# Side-chain swaps in a nanobody designed against profilin-1

The target is profilin-1 (pfn-1) from Caenorhabditis elegans.

Target sequence: MSGWNAYIDTMTAAAPSIKRCAIVGAADGSVWARTEADNVFKASEEELKTFVALFNDVTQVPAKGADIEGVHYVVPRTEESLIFGKKENTGFFAVKTKSAVLIAVYEGPNEVAAQVRKAVESMQTYLNNAGY

Starting nanobody, numbered sequentially along the chain: EVQLVESGGGLVQPGGSLTLSCAASGFTFDNYALAWYRQAPGKKRELVAGISSGGDTVYMDSVKGRFTISRDNAKNSVYLQMNSLRAEDTAVYYCAAPSPEGYGFDYWGQGTLVTVSS

Computed backbone of the complex, before any changes:
């Protein structure tokens, strides 16, 4: 298993409600790793470039919402390295590390959201401590 | 402290219309996205519509084209215009706002009942 793919597996194992996820470069949205096969994380290069740029000023994101995989989400609020969004029975969490953005798309009610956030933030902390 | 007070629910025939209102207090309304959720008997709450602080909207697929969420920041109010109502729209409707430490829309009003029945 490649190095970055192991982190994908770790996040999905920690929160089974995660349906798709990716690790992308914070500067340009380039895909370092993603869920593949039956659960391919599908977002265009242009969409990912636009998405990671939201972290340049997270305070503006609740005014517009965010798009991932062609789906528009309302963003209730943000934190300095965290963006999360809601649409129907689905949502996403995205966190920024020094070099990367971790994106997890999940299905389920609000109780599930806490598990997803914890999984993504644990990996954020790990990668930041490793210099990423 | 944060308060959200819904009003405007009632009994309406299929095909009819209602406007729900939510008066909000205890936070800086202009900076937050707001949402309407609903809960039908025996079902979990579901997000019906959301509105960003800048006015962008999201809707569940089954209400798109029939419901319109809007906000009036000067009045600290959010609205849900419900048109072409169907029996499956029967539910308690909740206005919701984010909490500073939550993972979604965590502050809720008491709800207002909408019944669509012939």
């Amino acid at each position: 298993m490649s190095g970055w793919n192991a982190y994908i597996d770790t996040m999905t194992a920690a929160a089974p409600s995660i349906k798709r996820c990716a690790i992308v470069g914070a500067a340009d949205g380039s895909v370092w790793a993603r869920t593949e096969a039956d659960n391919v994380f599908k977002a265009s290069e242009e969409e990912l470039k636009t998405f990671v740029a939201l972290f340049n000023d997270v305070t503006q994101v609740p005014a517009k919402g965010a798009d991932i995989e062609g789906v528009h989400y309302v963003v209730p609020r943000t934190e300095e390295s965290l963006i999360f969004g809601k649409k129907e029975n689905t949502g996403f969490f995205a966190v920024k590390t020094k070099s990367a953005v971790l994106i997890a798309v999940y299905e389920g009610p609000n109780e599930v959201a806490a598990q997803v956030r914890k999984a993504v933030e644990s990996m954020q902390t790990y990668l930041n401590n490793a210099g990423y | 402290e944060v308060q959200l007070v819904e009003s405007g629910g009632g009994l309406v025939q299929p095909g009819g219309s209602l406007t729900l209102s939510c008066a909000a207090s205890g936070f800086t309304f202009d900076n937050y996205a707001l949402a309407w959720y609903r809960q039908a008997p025996g079902k979990k709450r579901e997000l019906v519509a959301g509105i960003s602080s800048g006015g962008d909207t999201v809707y569940m697929d089954s209400v798109k084209g029939r419901f319109t969420i809007s906000r009036d920041n000067a009045k600290n109010s959010v609205y849900l215009q419900m048109n072409s109502l169907r029996a499956e729209d029967t539910a308690v409707y909740y206005c919701a706002a984010p909490s500073p430490e939550g993972y979604g829309f965590d502050y809720w009003g008491q709800g207002t009942l909408v019944t669509v029945s012939s």

All structures and binding effects described here come from computational prediction, and none from laboratory measurement.

## 1. Positions 31 and 32

The first candidate changes asparagine 31 to aspartate and tyrosine 32 to tryptophan in the binder's CDR1. Predicted affinity is slightly higher, making this the best design so far. Asn31 grazes target Pro62, whereas Asp31 has no stable partner, and Trp32 stays at the fringe of target Pro76, as Tyr32 does. These marginal contacts do not explain the small gain.

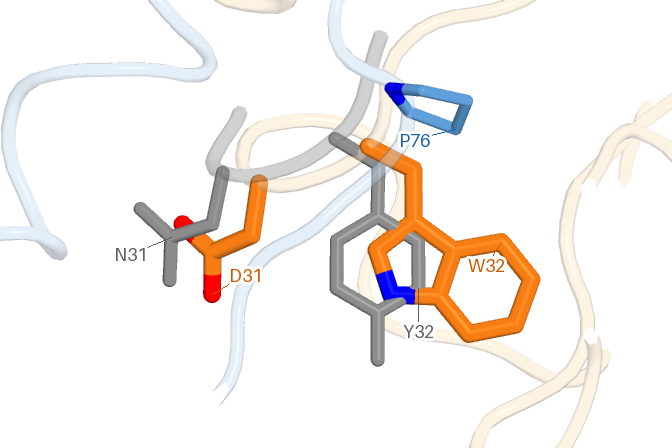
Tyrosine 32 to tryptophan and asparagine 31 to aspartate, with old side chains in gray, new ones in orange and target Pro76 in blue. These views use one predicted model apiece and draw its polar contacts as dashes; the text goes by what most predictions agree on, which may be fewer bonds.

## 2. Positions 56, 58 and 98

Aspartate 56 to valine and valine 58 to threonine in CDR2 accompany proline 98 to leucine in CDR3. The calculation strongly disfavors this candidate, and it is dropped. In the best design so far, Asp56 lies against target Lys64 and hydrogen-bonds to His72, Val58 nestles among target His72, Tyr73, Val74 and Lys87, and Pro98 rests on target Pro76. After the swaps, the binder cannot be placed reliably. Removing a hydrogen-bonding group, putting a hydroxyl in a packed site or loosening CDR3 could each be responsible.

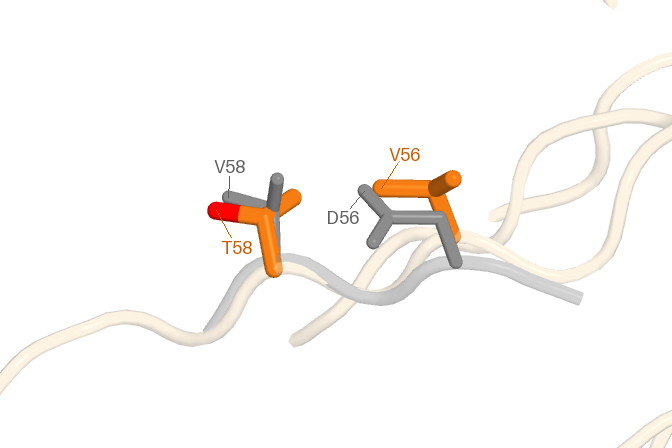
Valine 58 to threonine and aspartate 56 to valine, with the old binder overlaid on the new pose and no target residue near enough to draw.

## 3. Positions 31 and 99

With aspartate 31 to threonine in CDR1 and serine 99 to lysine in CDR3, predicted affinity is lower, so neither swap is kept. Beforehand, Asp31 has no lasting contact, and Ser99 hydrogen-bonds to target Arg77 through its backbone. Lysine could in principle make the same bond, but the new pose is too uncertain to reveal the cause of the loss.

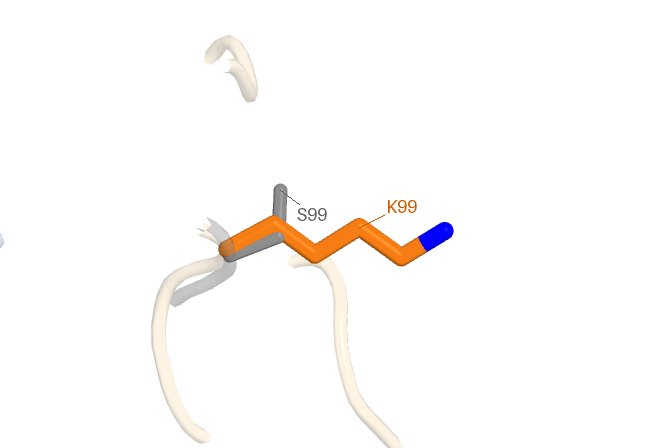
Serine 99 to lysine, with no target residue within drawing distance.

## 4. Positions 32, 101 and 102

This candidate combines tryptophan 32 to tyrosine in CDR1 with glutamate 101 to serine and glycine 102 to aspartate in CDR3. It is disfavored by the calculation and set aside. Trp32 and Glu101 only skim target Pro76 and Arg77, respectively, while the Gly102 backbone hydrogen-bonds to that arginine. No dependable pose emerges after the swaps. Glycine permits backbone shapes that aspartate adopts less readily, which may matter here, although its role is not isolated.

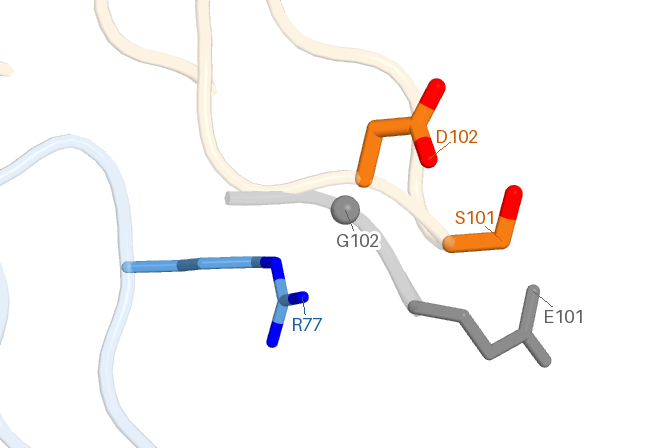
Glycine 102 to aspartate and glutamate 101 to serine, shown with target Arg77.

## 5. Positions 32 and 33

Tryptophan 32 to tyrosine is now paired with alanine 33 to glycine in CDR1. Predicted affinity is lower, and the best design so far stands. Ala33 sits against target Pro76, which Trp32 hardly reaches, and the altered binder has no trustworthy placement. Losing the alanine methyl group plausibly removes a small nonpolar contact and makes the loop more flexible.

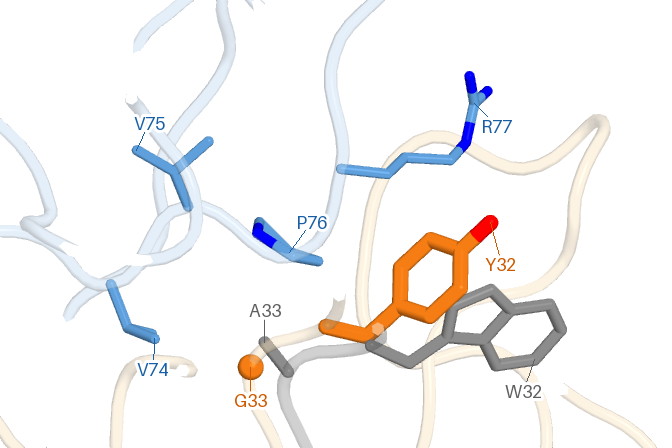
Alanine 33 to glycine and tryptophan 32 to tyrosine beside target Val74, Val75, Pro76 and Arg77.

## 6. Positions 51, 52 and 101

Isoleucine 51 to valine and serine 52 to glycine in CDR2 accompany glutamate 101 to threonine in CDR3. Predicted affinity is much higher, and this becomes the best design so far. Position 51 remains marginal to target Val74. Ser52 touches target Ala63 and hydrogen-bonds to its backbone, whereas Gly52 merely brushes target Pro62, Ala63 and Val74. Thr101 keeps a faint contact with target Arg77 and adds one with Arg117.

Elsewhere, binder Ala33 gains a backbone-to-backbone hydrogen bond with target Pro76, and binder Pro98 settles against target Arg77. Smaller side chains may let the loops seat more closely, but no single swap can be credited.

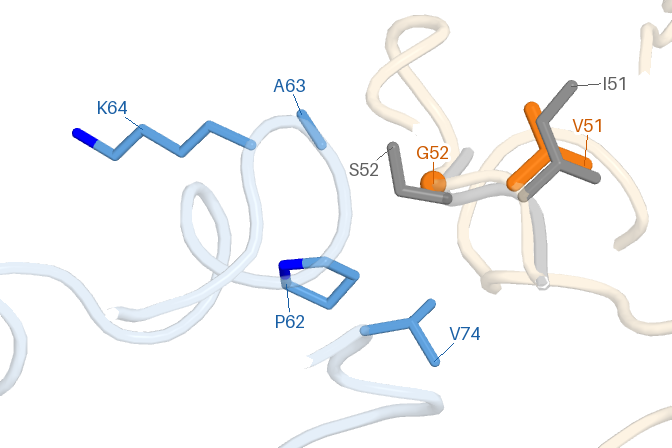
Serine 52 to glycine and isoleucine 51 to valine near target Pro62, Ala63, Lys64 and Val74.

## 7. Positions 34 and 101

Leucine 34 to methionine in CDR1 and threonine 101 to serine in CDR3 leave predicted affinity about the same, and the candidate is not adopted. Neither residue at position 34 engages the target steadily. Ser101 still grazes target Arg77 but no longer Arg117. Binder Phe105 also loses its backbone hydrogen bond to target Asn110, at no evident net cost.

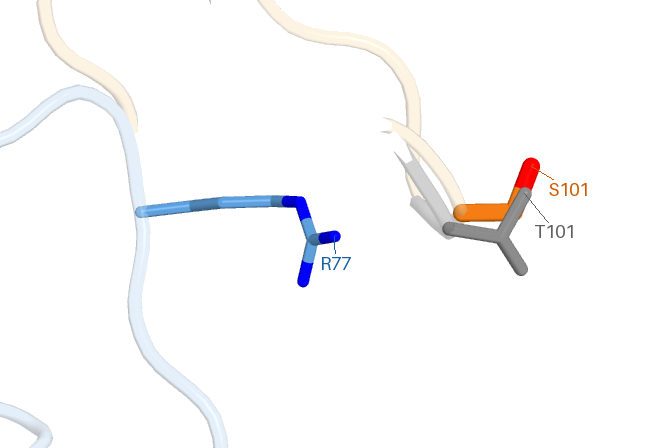
Threonine 101 to serine next to target Arg77.

## 8. Positions 31, 32 and 54

The swaps are aspartate 31 to threonine and tryptophan 32 to tyrosine in CDR1, plus glycine 54 to alanine in CDR2. The calculation shows no clear preference, so the best design so far stays. Position 31 remains peripheral to target Pro62. Tyr32 leans on target Arg77 and Ala54 on target Ala63, where their predecessors make only glancing contact. Closer packing evidently need not raise predicted affinity.

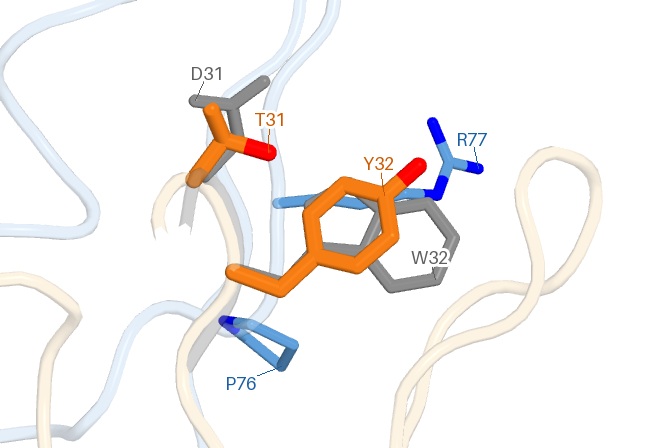
Tryptophan 32 to tyrosine and aspartate 31 to threonine, with target Pro76 and Arg77.

## 9. Positions 31, 54, 100 and 101

Aspartate 31 to threonine and glycine 54 to alanine are joined by proline 100 to aspartate and threonine 101 to serine in CDR3. Predicted affinity is essentially unchanged, and nothing is carried forward. Ala54 again meets target Ala63, positions 31 and 101 keep their light contacts, and the binder's Gly102 backbone gains a hydrogen bond to target Arg117. Asp100 preserves the backbone bond that proline makes to target Arg77, which may explain why so different a side chain is tolerated.

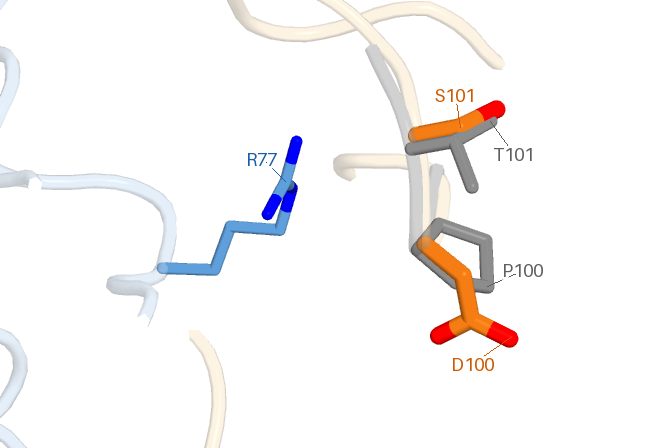
Proline 100 to aspartate and threonine 101 to serine beside target Arg77.

## 10. Positions 31, 32, 34 and 99

This candidate combines aspartate 31 to threonine, tryptophan 32 to tyrosine and leucine 34 to methionine in CDR1 with serine 99 to arginine in CDR3. It is favored by the calculation and becomes the best design so far. Tyr32 lies against target Arg77, which Trp32 only skims, a pairing that suits an aromatic ring. Thr31 stays marginal to target Pro62, Met34 has no steady partner, and Arg99 retains serine's backbone hydrogen bond to target Arg77.

The CDR1 swaps have all appeared in neutral candidates, so the gain may come from Arg99 or from the combination. The contacts do not settle which.

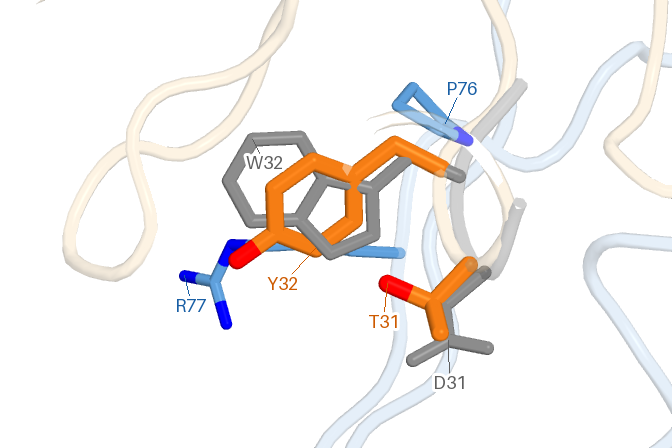
Tryptophan 32 to tyrosine and aspartate 31 to threonine near target Pro76 and Arg77.

## 11. Position 103

The sole swap is tyrosine 103 to tryptophan in CDR3. Predicted affinity is much lower, and tyrosine is retained. Tyr103 fits against target Leu82, Phe84, Phe93 and Arg117, a largely hydrophobic patch. Trp103 keeps target Phe93 but shifts to Asn110, Ala113 and Ala114, hydrogen-bonding to the Asn110 backbone.

Binder Tyr32 also loses its packing with target Arg77, as does framework Leu47 with target Lys86 and Lys87. New hydrogen bonds from binder Ser53 and Thr101 to target Pro62 and Arg77, respectively, do not compensate. The larger ring probably cannot sit where tyrosine does and disturbs the wider interface.

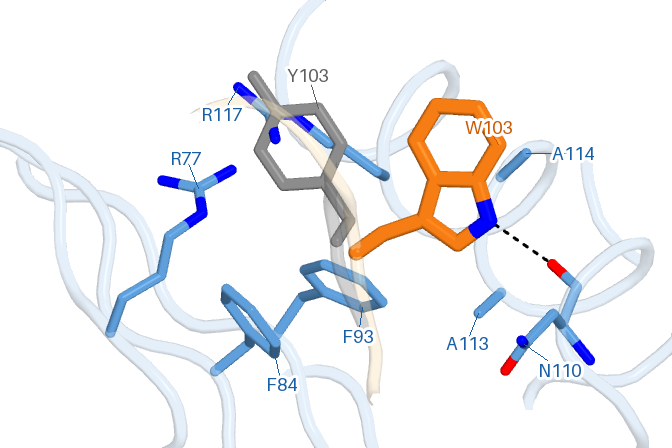
Tyrosine 103 to tryptophan among target Arg77, Phe84, Phe93, Asn110, Ala113, Ala114 and Arg117.

## 12. Positions 55, 99 and 101

Glycine 55 to aspartate in CDR2 comes with arginine 99 to lysine and threonine 101 to glutamate in CDR3. The calculation disfavors the set, which is discarded. Position 55 still grazes target Ala63, and Lys99 keeps the backbone bond to target Arg77. Glu101 brushes target Glu79 and Arg117 as well as Arg77.

Binder Ser53 and Asp56 gain contacts with target Pro62 and Ala63, but binder Val58, Asp61 and Tyr103 lose interactions with target Lys87, Glu88 and Leu82, respectively. The binder's own Lys64 also nears target Lys87. Both the lost contacts and repulsion between like charges may contribute.

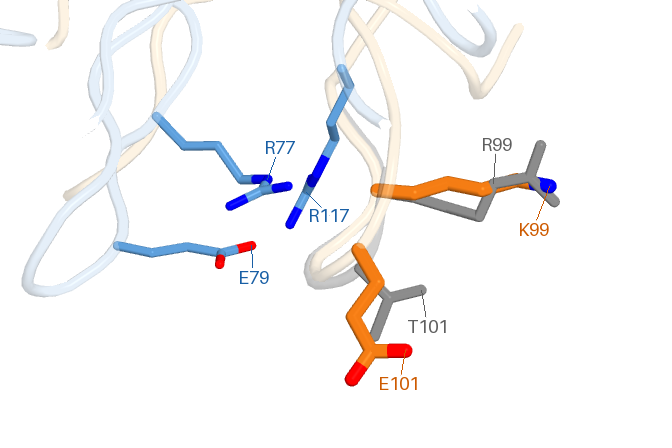
Arginine 99 to lysine and threonine 101 to glutamate, with target Arg77, Glu79 and Arg117.

## 13. Positions 53, 99 and 101

With serine 53 to threonine in CDR2, and arginine 99 to lysine and threonine 101 to serine in CDR3, predicted affinity holds level. The best design so far is kept. Thr53 preserves serine's hydrogen bonds to target Pro62 and Ala63 and adds packing against the proline. Lys99 maintains the backbone bond to target Arg77, and Ser101 stays peripheral. Binder Gly102 gains a bond to target Arg117, while binder Tyr103 trades target Leu82, Phe84 and Phe93 for Ala113 and Ala114, suggesting that tyrosine has more than one acceptable placement.

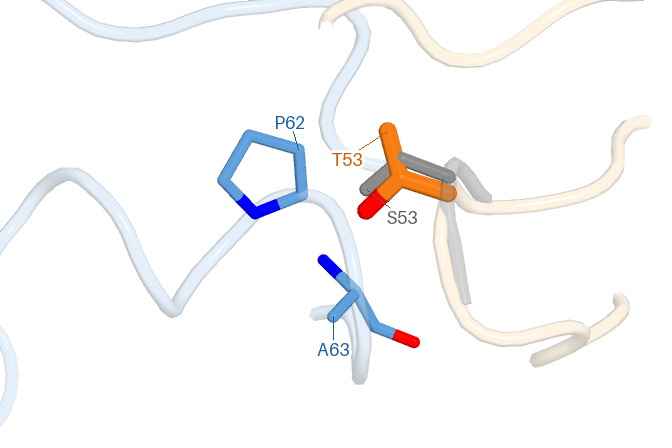
Serine 53 to threonine beside target Pro62 and Ala63.

## 14. Position 54

Glycine 54 to alanine in CDR2, tried alone, is neither favored nor disfavored by the calculation and is not adopted. The added methyl group firms up a faint contact with target Ala63. New hydrogen bonds link binder Ser53 to target Pro62, and the binder's Thr101 and Gly102 backbones to target Arg117. Binder Tyr103, however, loses its packing with target Leu82, Phe84 and Arg117, so gains and losses may cancel.

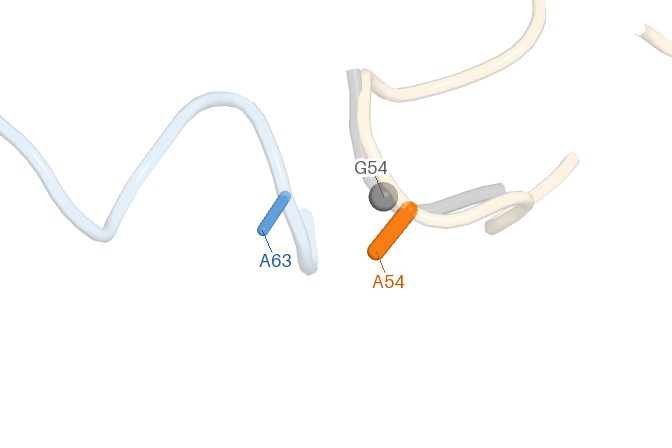
Glycine 54 to alanine next to target Ala63.

## 15. Positions 55 and 100

This candidate pairs glycine 55 to aspartate in CDR2 with proline 100 to aspartate in CDR3. Predicted affinity is comparable to that of the best design so far, which stays in place. Asp55, like glycine, scarcely reaches target Ala63, and Asp100 keeps the backbone bond to target Arg77. Binder Ser53 gains packing with target Pro62 as binder Tyr103 loses it with target Leu82 and Phe84. Neither new carboxylate forms a salt bridge, which may be why they add little.

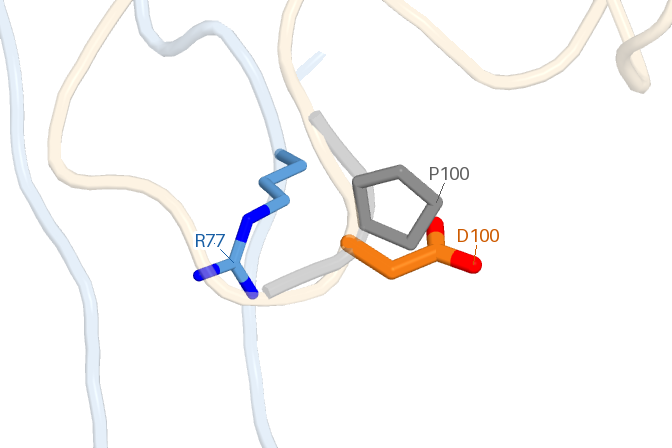
Proline 100 to aspartate, shown with target Arg77.

## The final design and what the predictions favor

Candidate 10 is the best overall, with much higher predicted affinity than the starting nanobody. Its net swaps are asparagine 31 to threonine, leucine 34 to methionine, isoleucine 51 to valine, serine 52 to glycine, serine 99 to arginine and glutamate 101 to threonine.

Final sequence: EVQLVESGGGLVQPGGSLTLSCAASGFTFDTYAMAWYRQAPGKKRELVAGVGSGGDTVYMDSVKGRFTISRDNAKNSVYLQMNSLRAEDTAVYYCAAPRPTGYGFDYWGQGTLVTVSS

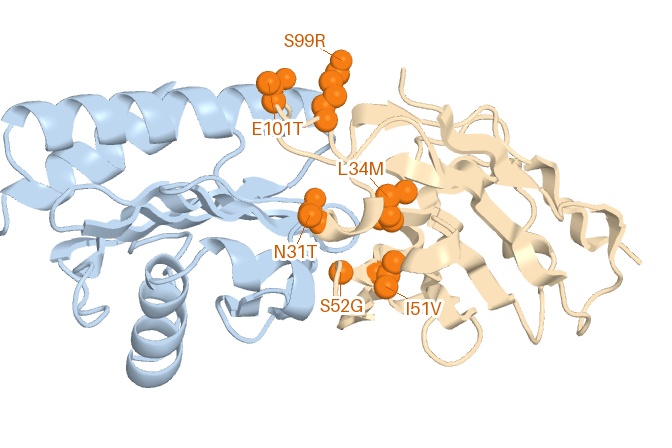
The final complex, with the target in pale blue, the binder in pale orange and side chains that differ from the start as orange spheres.

The predictions favor a binder that surrounds target Pro76 and Arg77. In the confidently modelled final interface, binder Tyr32, Ala33 and Pro98 supply aromatic and compact nonpolar packing there, while the backbones at 99, 100 and 102 hydrogen-bond to the arginine. Nearby, tyrosine suits binder position 103 on the hydrophobic patch, and binder Phe105 covers target Val74, Pro76 and Lys86.

In CDR2, the favored pattern is a small hydroxyl-bearing residue at 53 for the backbone of target Pro62 and Ala63, aspartate at 56 for target His72, and valine at 58 for the strand around target Tyr73. Framework Leu47, Met60 and Asp61, never varied, meet the target's Lys86 to Glu88 stretch, with Asp61 forming a salt bridge to target Lys87. The binder's small Val51, Gly52 and Thr101 are favored as a group, as is Arg99 with its accompanying CDR1 swaps.

The clearest single thing the predictions advise against is tryptophan at binder position 103. They also disfavor candidates that replace Asp56, Val58 and Pro98 together, introduce Gly33 or Asp102, or restore Glu101, although that evidence comes from combined swaps. Lysine at 99 appears in no favored candidate, and alanine at 54 and aspartate at 100 are tolerated without predicted benefit.